# Fitting a minibinder to an Mth938-like protein

The surface this binder covers is built around one helix, which displays an arginine, a hydrophobic valine and leucine, and a glutamate. Neighbouring strands add an exposed backbone edge, a methionine and another acidic side chain. The patch belongs to an Mth938-like domain-containing protein from Chromatiales.

Target sequence: MRLSLDDSGQRFVIRGFTDTLVRINNEELTRSFLMTPEQIQGDIALTSVSDLTPDHVDELCIDDPEVLIIGTGTRTLRGSAEFQAQILRRGIGLEFMDTGAACRTFTVLASELRRVSLLVFLPAQH

Starting binder, 65 residues: PEEERKRVREIFMGESPGPKEMPTEEEIEEIKSLARKLPPYYTKEPEDDLLDRIIYLLIYFLYMR

Backbone model:
Amino acid sequence: MRLSLDDSGQRFVIRGFTDTLVRINNEELTRSFLMTPEQIQGDIALTSVSDLTPDHVDELCIDDPEVLIIGTGTRTLRGSAEFQAQILRRGIGLEFMDTGAACRTFTVLASELRRVSLLVFLPAQH
Amino acid sequence: PEEERKRVREIFMGESPGPKEMPTEEEIEEIKSLARKLPPYYTKEPEDDLLDRIIYLLIYFLYMR
């Protein structure tokens, strides 16, 4: 891959993942993060989808997403009905998937320049 | 259609835990082609719910908007 982004706006490319990390470009993220094709916010302290509340909704909707994909770890889990309702009221699609499916789905949708956001929960280590 | 669904399952959901890689550029183009072939109707099997949601996203975001 070249050093610069192309005109497609893909600044951050998911390269791979394990149960405890996601590799983006040349960096390995080991804590939960939110990403869009244009930015990554690694200041998400939460480690489980069960920690999501309606108060978190504003910070998850950066870059005006069409759909938010939430990677929930090694198994597919769902957030509370209250959290889901708040996202859906904004007209944002919402999908919960295990982290592998979430990363792959984000990668395909972002390759077509769609406004897709990815929230990945990674477990606390050690 | 069943053949296409099986391929989407292989690419997105995998079989085993462990280190996984992202789809290659060739696999991404394959997925886009497969999405054109998938029917608007899908089978509602309980274990296929995630697959059906992924297929919906592919069709909607790649070709309908």

At the start, the binder's first helix and the following loop gather around target Arg104, its second helix reaches target Glu112, and its third lies across target Glu95, Met97 and Leu109. Each round tries one or two substitutions on the current lead, the best design so far. Every structure, gain, loss and tie here is computed rather than measured.

## 1. What does Arg65His do at the binder's tail?

By the model, the chance of binding hardly moves. Neither arginine nor histidine keeps a lasting hold on the target from this last position, and the starting design remains the lead.

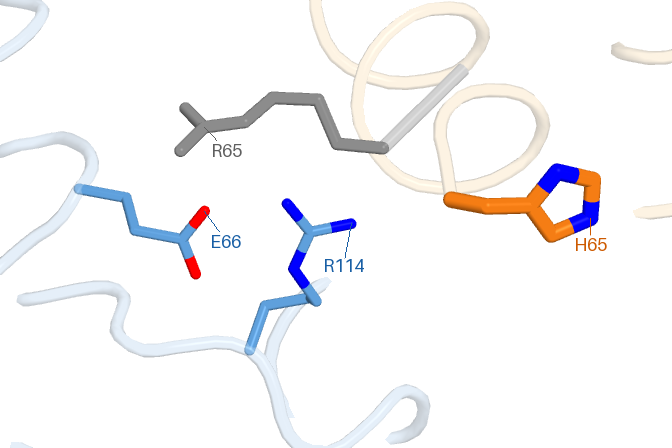
Arg65His, with the old side chain in gray, the new one in orange, and target Glu66 and Arg114 in blue. Here and below, any dashes link polar atoms that lie close in one sampled model; the text goes by what most predictions agree on, which may be fewer bonds.

## 2. How does Arg65Tyr fare in the same spot?

It is about as likely to bind as the current lead, the model says. The larger ring finds no stable partner either, so Arg65 stays.

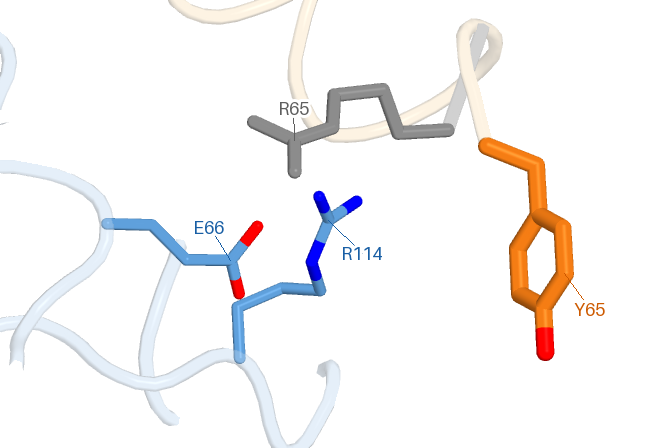
Arg65Tyr near target Glu66 and Arg114.

## 3. What happens with Lys20Gly, in the loop after helix 1?

The model rates this design far more likely to bind, and it becomes the current lead. Lysine rests against target Phe17 and shares a backbone-to-backbone hydrogen bond with it. Glycine keeps that bond without the packing, while binder Arg53 gains a hydrogen bond to the backbone of target Phe96. Glycine's conformational freedom may let the loop meet the strand with less strain.

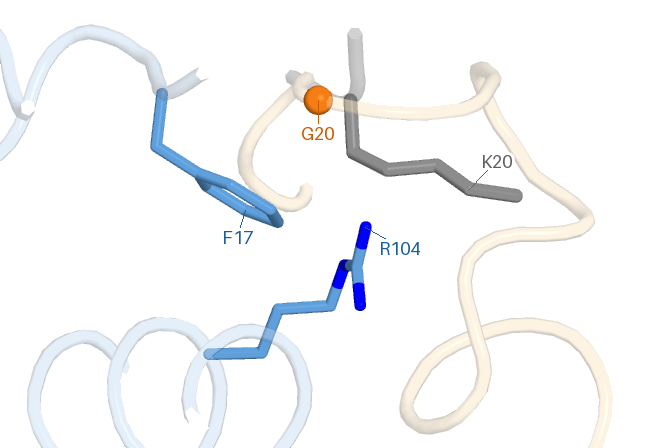
Lys20Gly with target Phe17 and Arg104.

## 4. What does adding a hydroxyl, Phe12Tyr, do to helix 1?

Binding becomes less likely in the model, and the substitution is dropped. Tyrosine still lies against target Arg104 and Thr105, but loses phenylalanine's contact with target Val108 and its backbone hydrogen bond to that arginine. Binder Ile54 also leaves target Met97, suggesting that accommodating the hydroxyl shifts the fit.

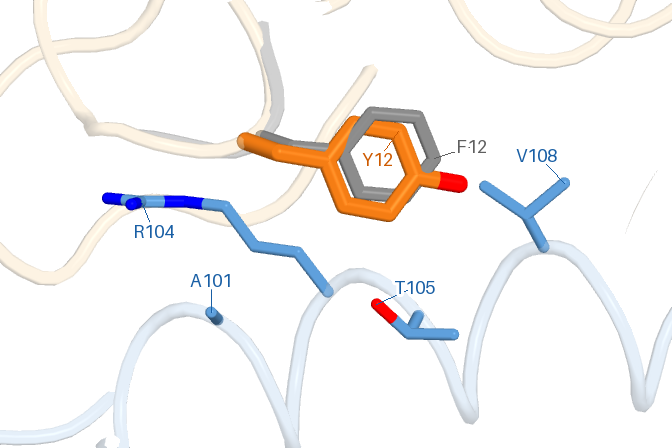
Phe12Tyr among target Ala101, Arg104, Thr105 and Val108.

## 5. How does the first loop respond to Gly14Leu/Met22Leu?

The predicted likelihood of binding is about the same, so neither is kept. Binder position 14 only grazes the target either way. Leu22 occupies much of methionine's site among target Ile14, Arg15, Cys103 and Arg104, exchanging target Phe17 for Gly16. One hydrophobic side chain appears to stand in for another.

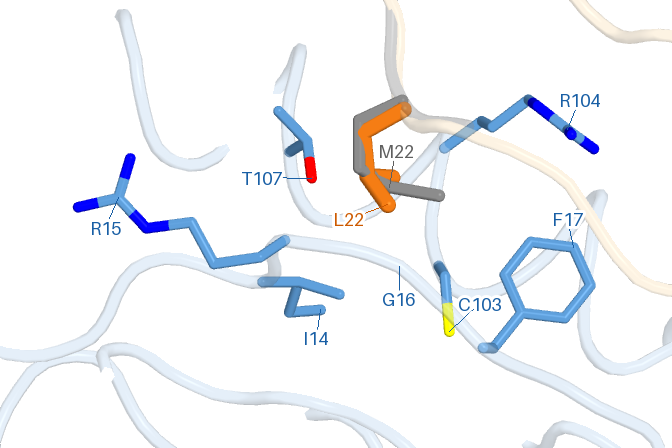
Met22Leu with target Ile14, Arg15, Gly16, Phe17, Cys103 and Arg104.

## 6. What comes of Gly20Tyr/Phe61Asp, in the loop and helix 3?

This pair is less likely to bind, by the model, and is set aside. Tyr20 hydrogen-bonds to target Asp19 but gives up the backbone bond to target Phe17. Asp61 forms a salt bridge with target Arg114, yet abandons target Val67 and Leu109 and brings negative charge near target Glu66 and Glu112. Either substitution could be responsible.

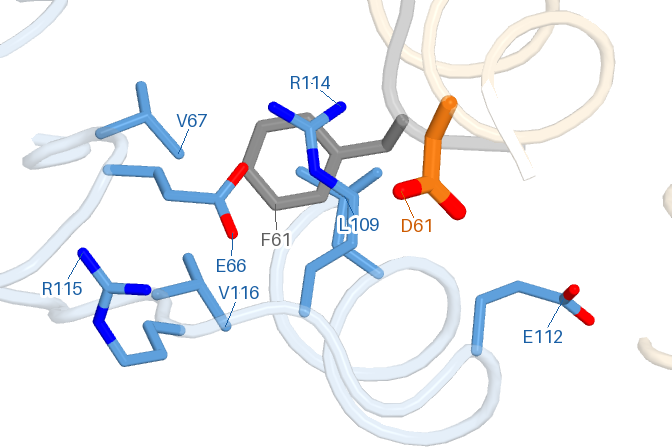
Phe61Asp with target Glu66, Val67, Leu109, Glu112 and Arg114.

## 7. And Phe61Gln on its own?

The model again finds binding less likely, leaving the lead unchanged. Glutamine touches target Val67, Leu109 and Leu113, but lacks phenylalanine's contacts with target Glu66 and Arg114. Since glutamine is uncharged, the loss suggests that this partly hydrophobic site prefers a broad ring.

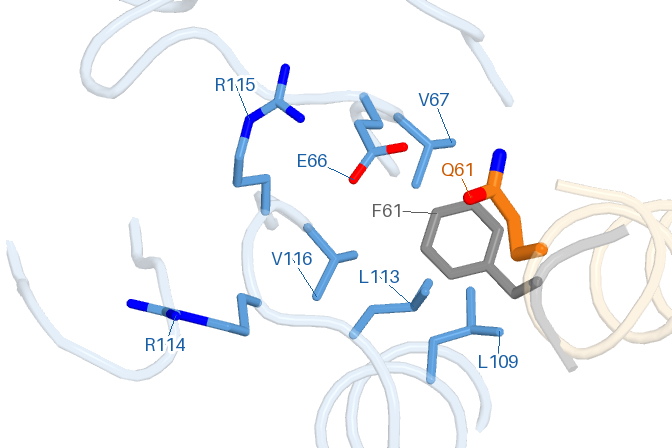
Phe61Gln beside target Glu66, Val67, Leu109, Leu113 and Arg114.

## 8. Where does Phe12Ile/Phe61Tyr take helices 1 and 3?

The result is more likely to bind, by the model, and both substitutions carry forward. Ile12 keeps the packing and backbone hydrogen bond with target Arg104, and touches target Ala101 in place of Thr105 and Val108. Tyr61 holds a ring against target Val67 and Leu113 while hydrogen-bonding to the backbone of target Glu66. That chemistry seems suited to a site with a polar rim, though the credit cannot be divided between the two.

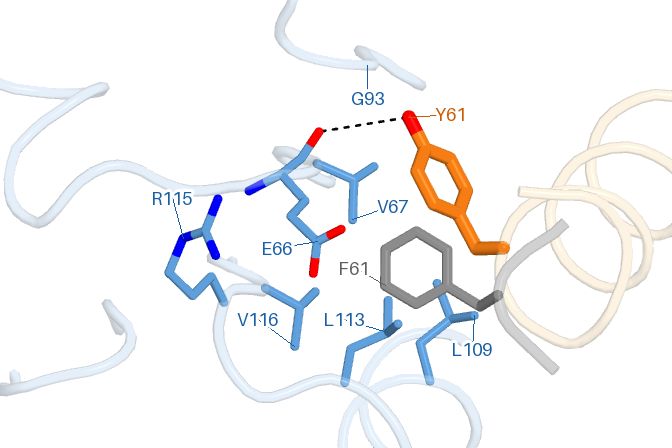
Phe61Tyr with target Glu66, Val67, Leu109 and Leu113.

## 9. What does Leu50Trp/Ile54Leu do to helix 3?

Modelled binding becomes far less likely, and the pair is discarded. Both original side chains press on target Met97, and neither replacement does: Trp50 has no settled contact, and Leu54 moves to target Thr105. Binder Arg53 and Leu58 also lose contacts, so the new shapes may unseat the helix.

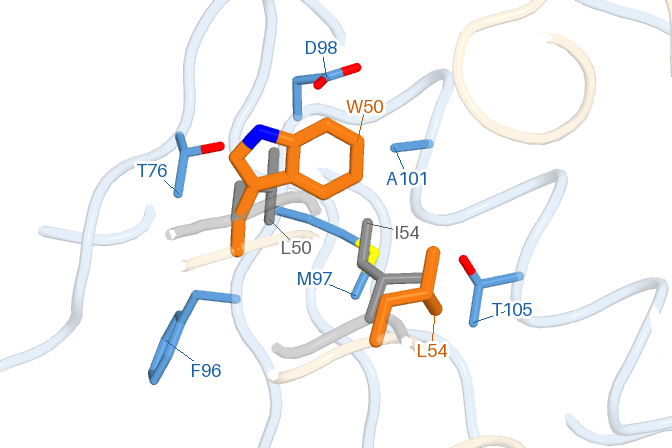
Leu50Trp/Ile54Leu around target Thr76, Met97 and Thr105.

## 10. Does shortening a helix 3 side chain, Leu57Val, matter?

Hardly at all for the computed chance of binding. Valine retains the contact with target Glu95 but falls short of target Ile69 and Leu109, so leucine's extra reach appears dispensable. The lead keeps Leu57.

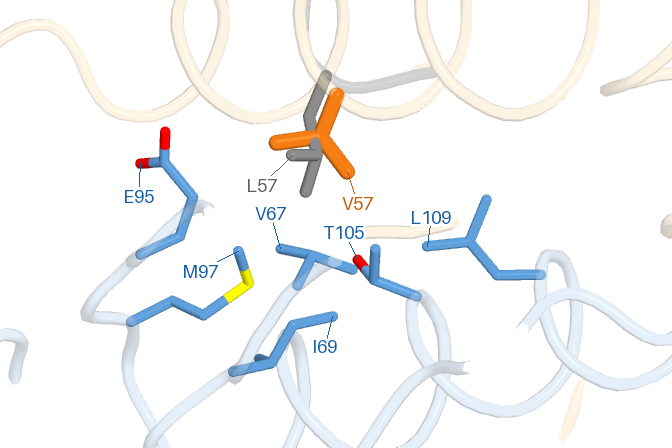
Leu57Val with target Ile69, Glu95 and Leu109.

## 11. What about Pro39Lys in helix 2?

By the model, this variant is far more likely to bind, and it takes over as the current lead. Neither residue has a persistent contact with the target, and binder Arg53 even loses its bond to the backbone of target Phe96. The contacts do not explain the gain, although an effect on the binder's own fold is possible.

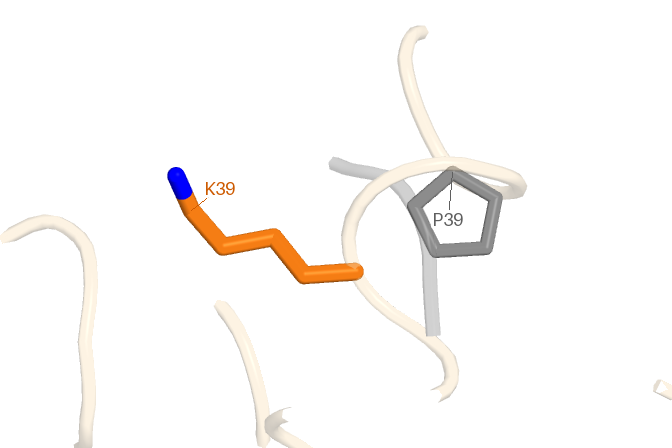
Pro39Lys, with no target residue near enough to draw.

## 12. Does Glu21Thr change things in the first loop?

The design is predicted to be about equally likely to bind, and Glu21 stays. Both residues hydrogen-bond to target Arg104 through their backbone, which probably makes the side chain secondary.

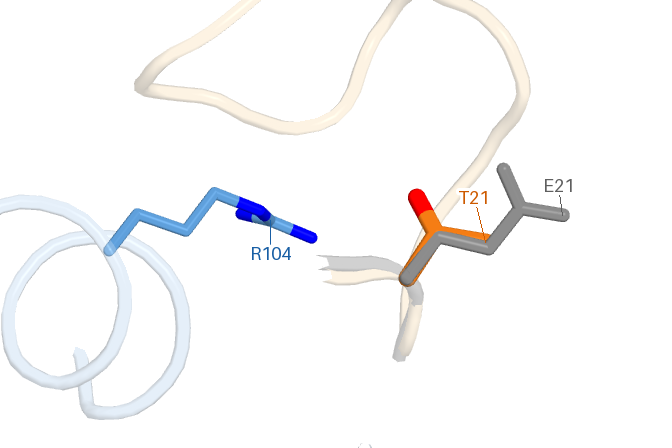
Glu21Thr beside target Arg104.

## 13. How does helix 3 take Leu50Ile?

The model sees binding as neither more nor less likely, so Leu50 remains. Isoleucine, equally large and similarly hydrophobic, preserves the contact with target Met97.

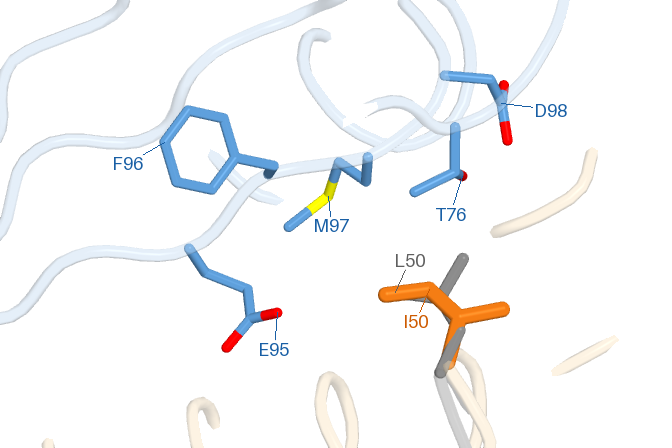
Leu50Ile with target Thr76, Glu95 and Met97.

## 14. What if Ile12Phe/Gly20Lys restores two starting residues?

The design is far less likely to bind, according to the model, and the lead stands. Phe12 regains target Thr105 and Val108, but Lys20 merely brushes the target strand, without the backbone bond to target Phe17. Round 3 points toward the loss of glycine as a cause, although this pair does not isolate it.

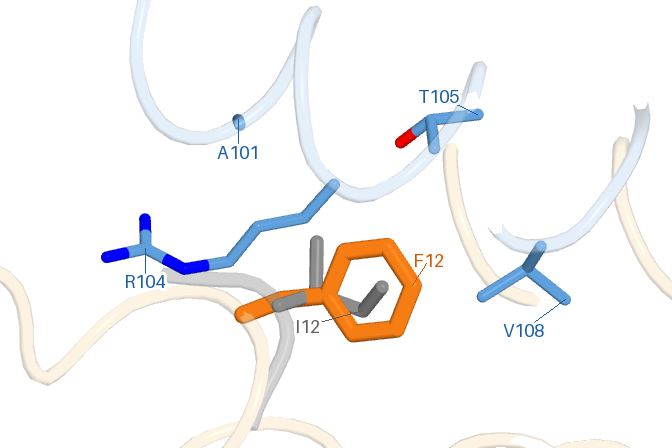
Ile12Phe among target Ala101, Arg104, Thr105 and Val108.

## 15. What does a ring do late in helix 3, with Leu62Phe?

The modelled odds of binding stay level. Phenylalanine keeps leucine's contacts with target Leu109 and Glu112 and adds target Val108. The wider contact brings no evident benefit, and Leu62 is retained.

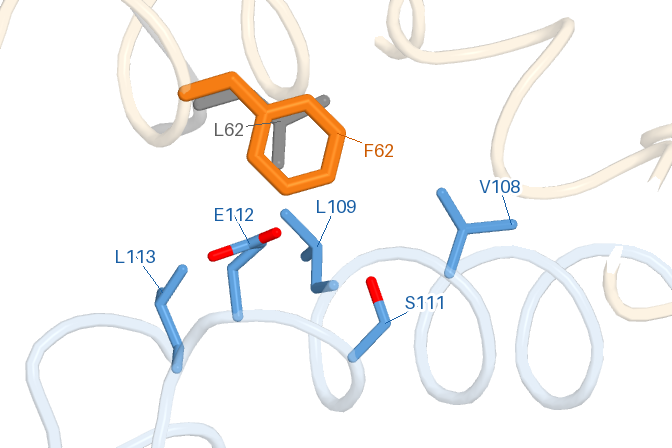
Leu62Phe with target Val108, Leu109 and Glu112.

## 16. How does Ile31Val/Leu50Glu play out across helices 2 and 3?

It is about as likely to bind as the current lead, by the model, and is not adopted. Val31 still meets target Val108. Glu50 leaves target Met97 and hydrogen-bonds to target Thr76, which may offset both the lost packing and the nearby negative charge of target Asp98.

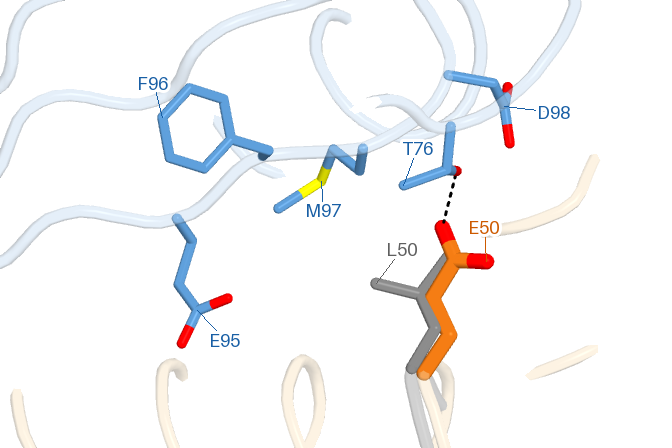
Leu50Glu near target Thr76, Met97 and Asp98.

## 17. What does Ile31Leu/Arg53Leu do to the same helices?

The model judges binding far less likely, and neither substitution is kept. Leu31 only skims target Val108, where isoleucine sat firmly, and Leu53 cannot replace arginine's salt bridge with target Glu95. Losing that charge pair is a plausible cause, but the looser packing may contribute too.

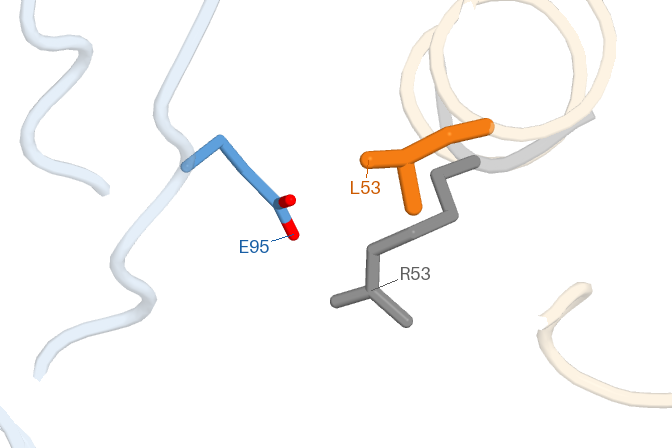
Arg53Leu beside target Glu95.

## What does this target want from a binder?

The best design overall carries Phe12Ile/Lys20Gly/Pro39Lys/Phe61Tyr and, by the model, is far more likely to bind than the start.

Final sequence: PEEERKRVREIIMGESPGPGEMPTEEEIEEIKSLARKLKPYYTKEPEDDLLDRIIYLLIYYLYMR

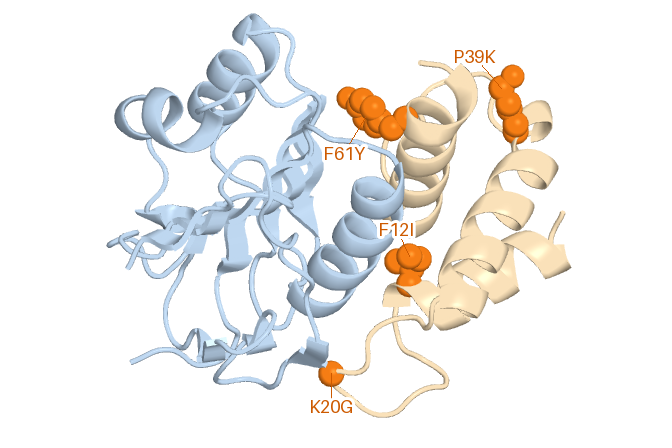
The final complex, with the target pale blue, the binder pale orange, and side chains that differ from the start as orange spheres.

The predictions favor a loop that binds through its backbone, with Gly20 pairing with target Phe17 and position 21, as glutamate or threonine, bonding to target Arg104. Hydrophobic binder residues at 12 and 22 flank that arginine. Lysine at 20 and tyrosine at 12 are best avoided.

Across the middle, the favored design sets binder Ile28, Ile31, Leu58 and Leu62 on the target's Val108 and Leu109 patch, and binder Leu50 and Ile54 on target Met97, while binder Arg53 pairs with target Glu95. Positions 50, 57 and 62 allow some variety, but the predictions strongly disfavor Leu50Trp/Ile54Leu and Ile31Leu/Arg53Leu, each tested only as a pair.

At binder position 61, they favor an aromatic ring against target Val67 over a smaller polar side chain. Away from the interface, they prefer lysine to proline at binder position 39, for reasons the contacts do not reveal.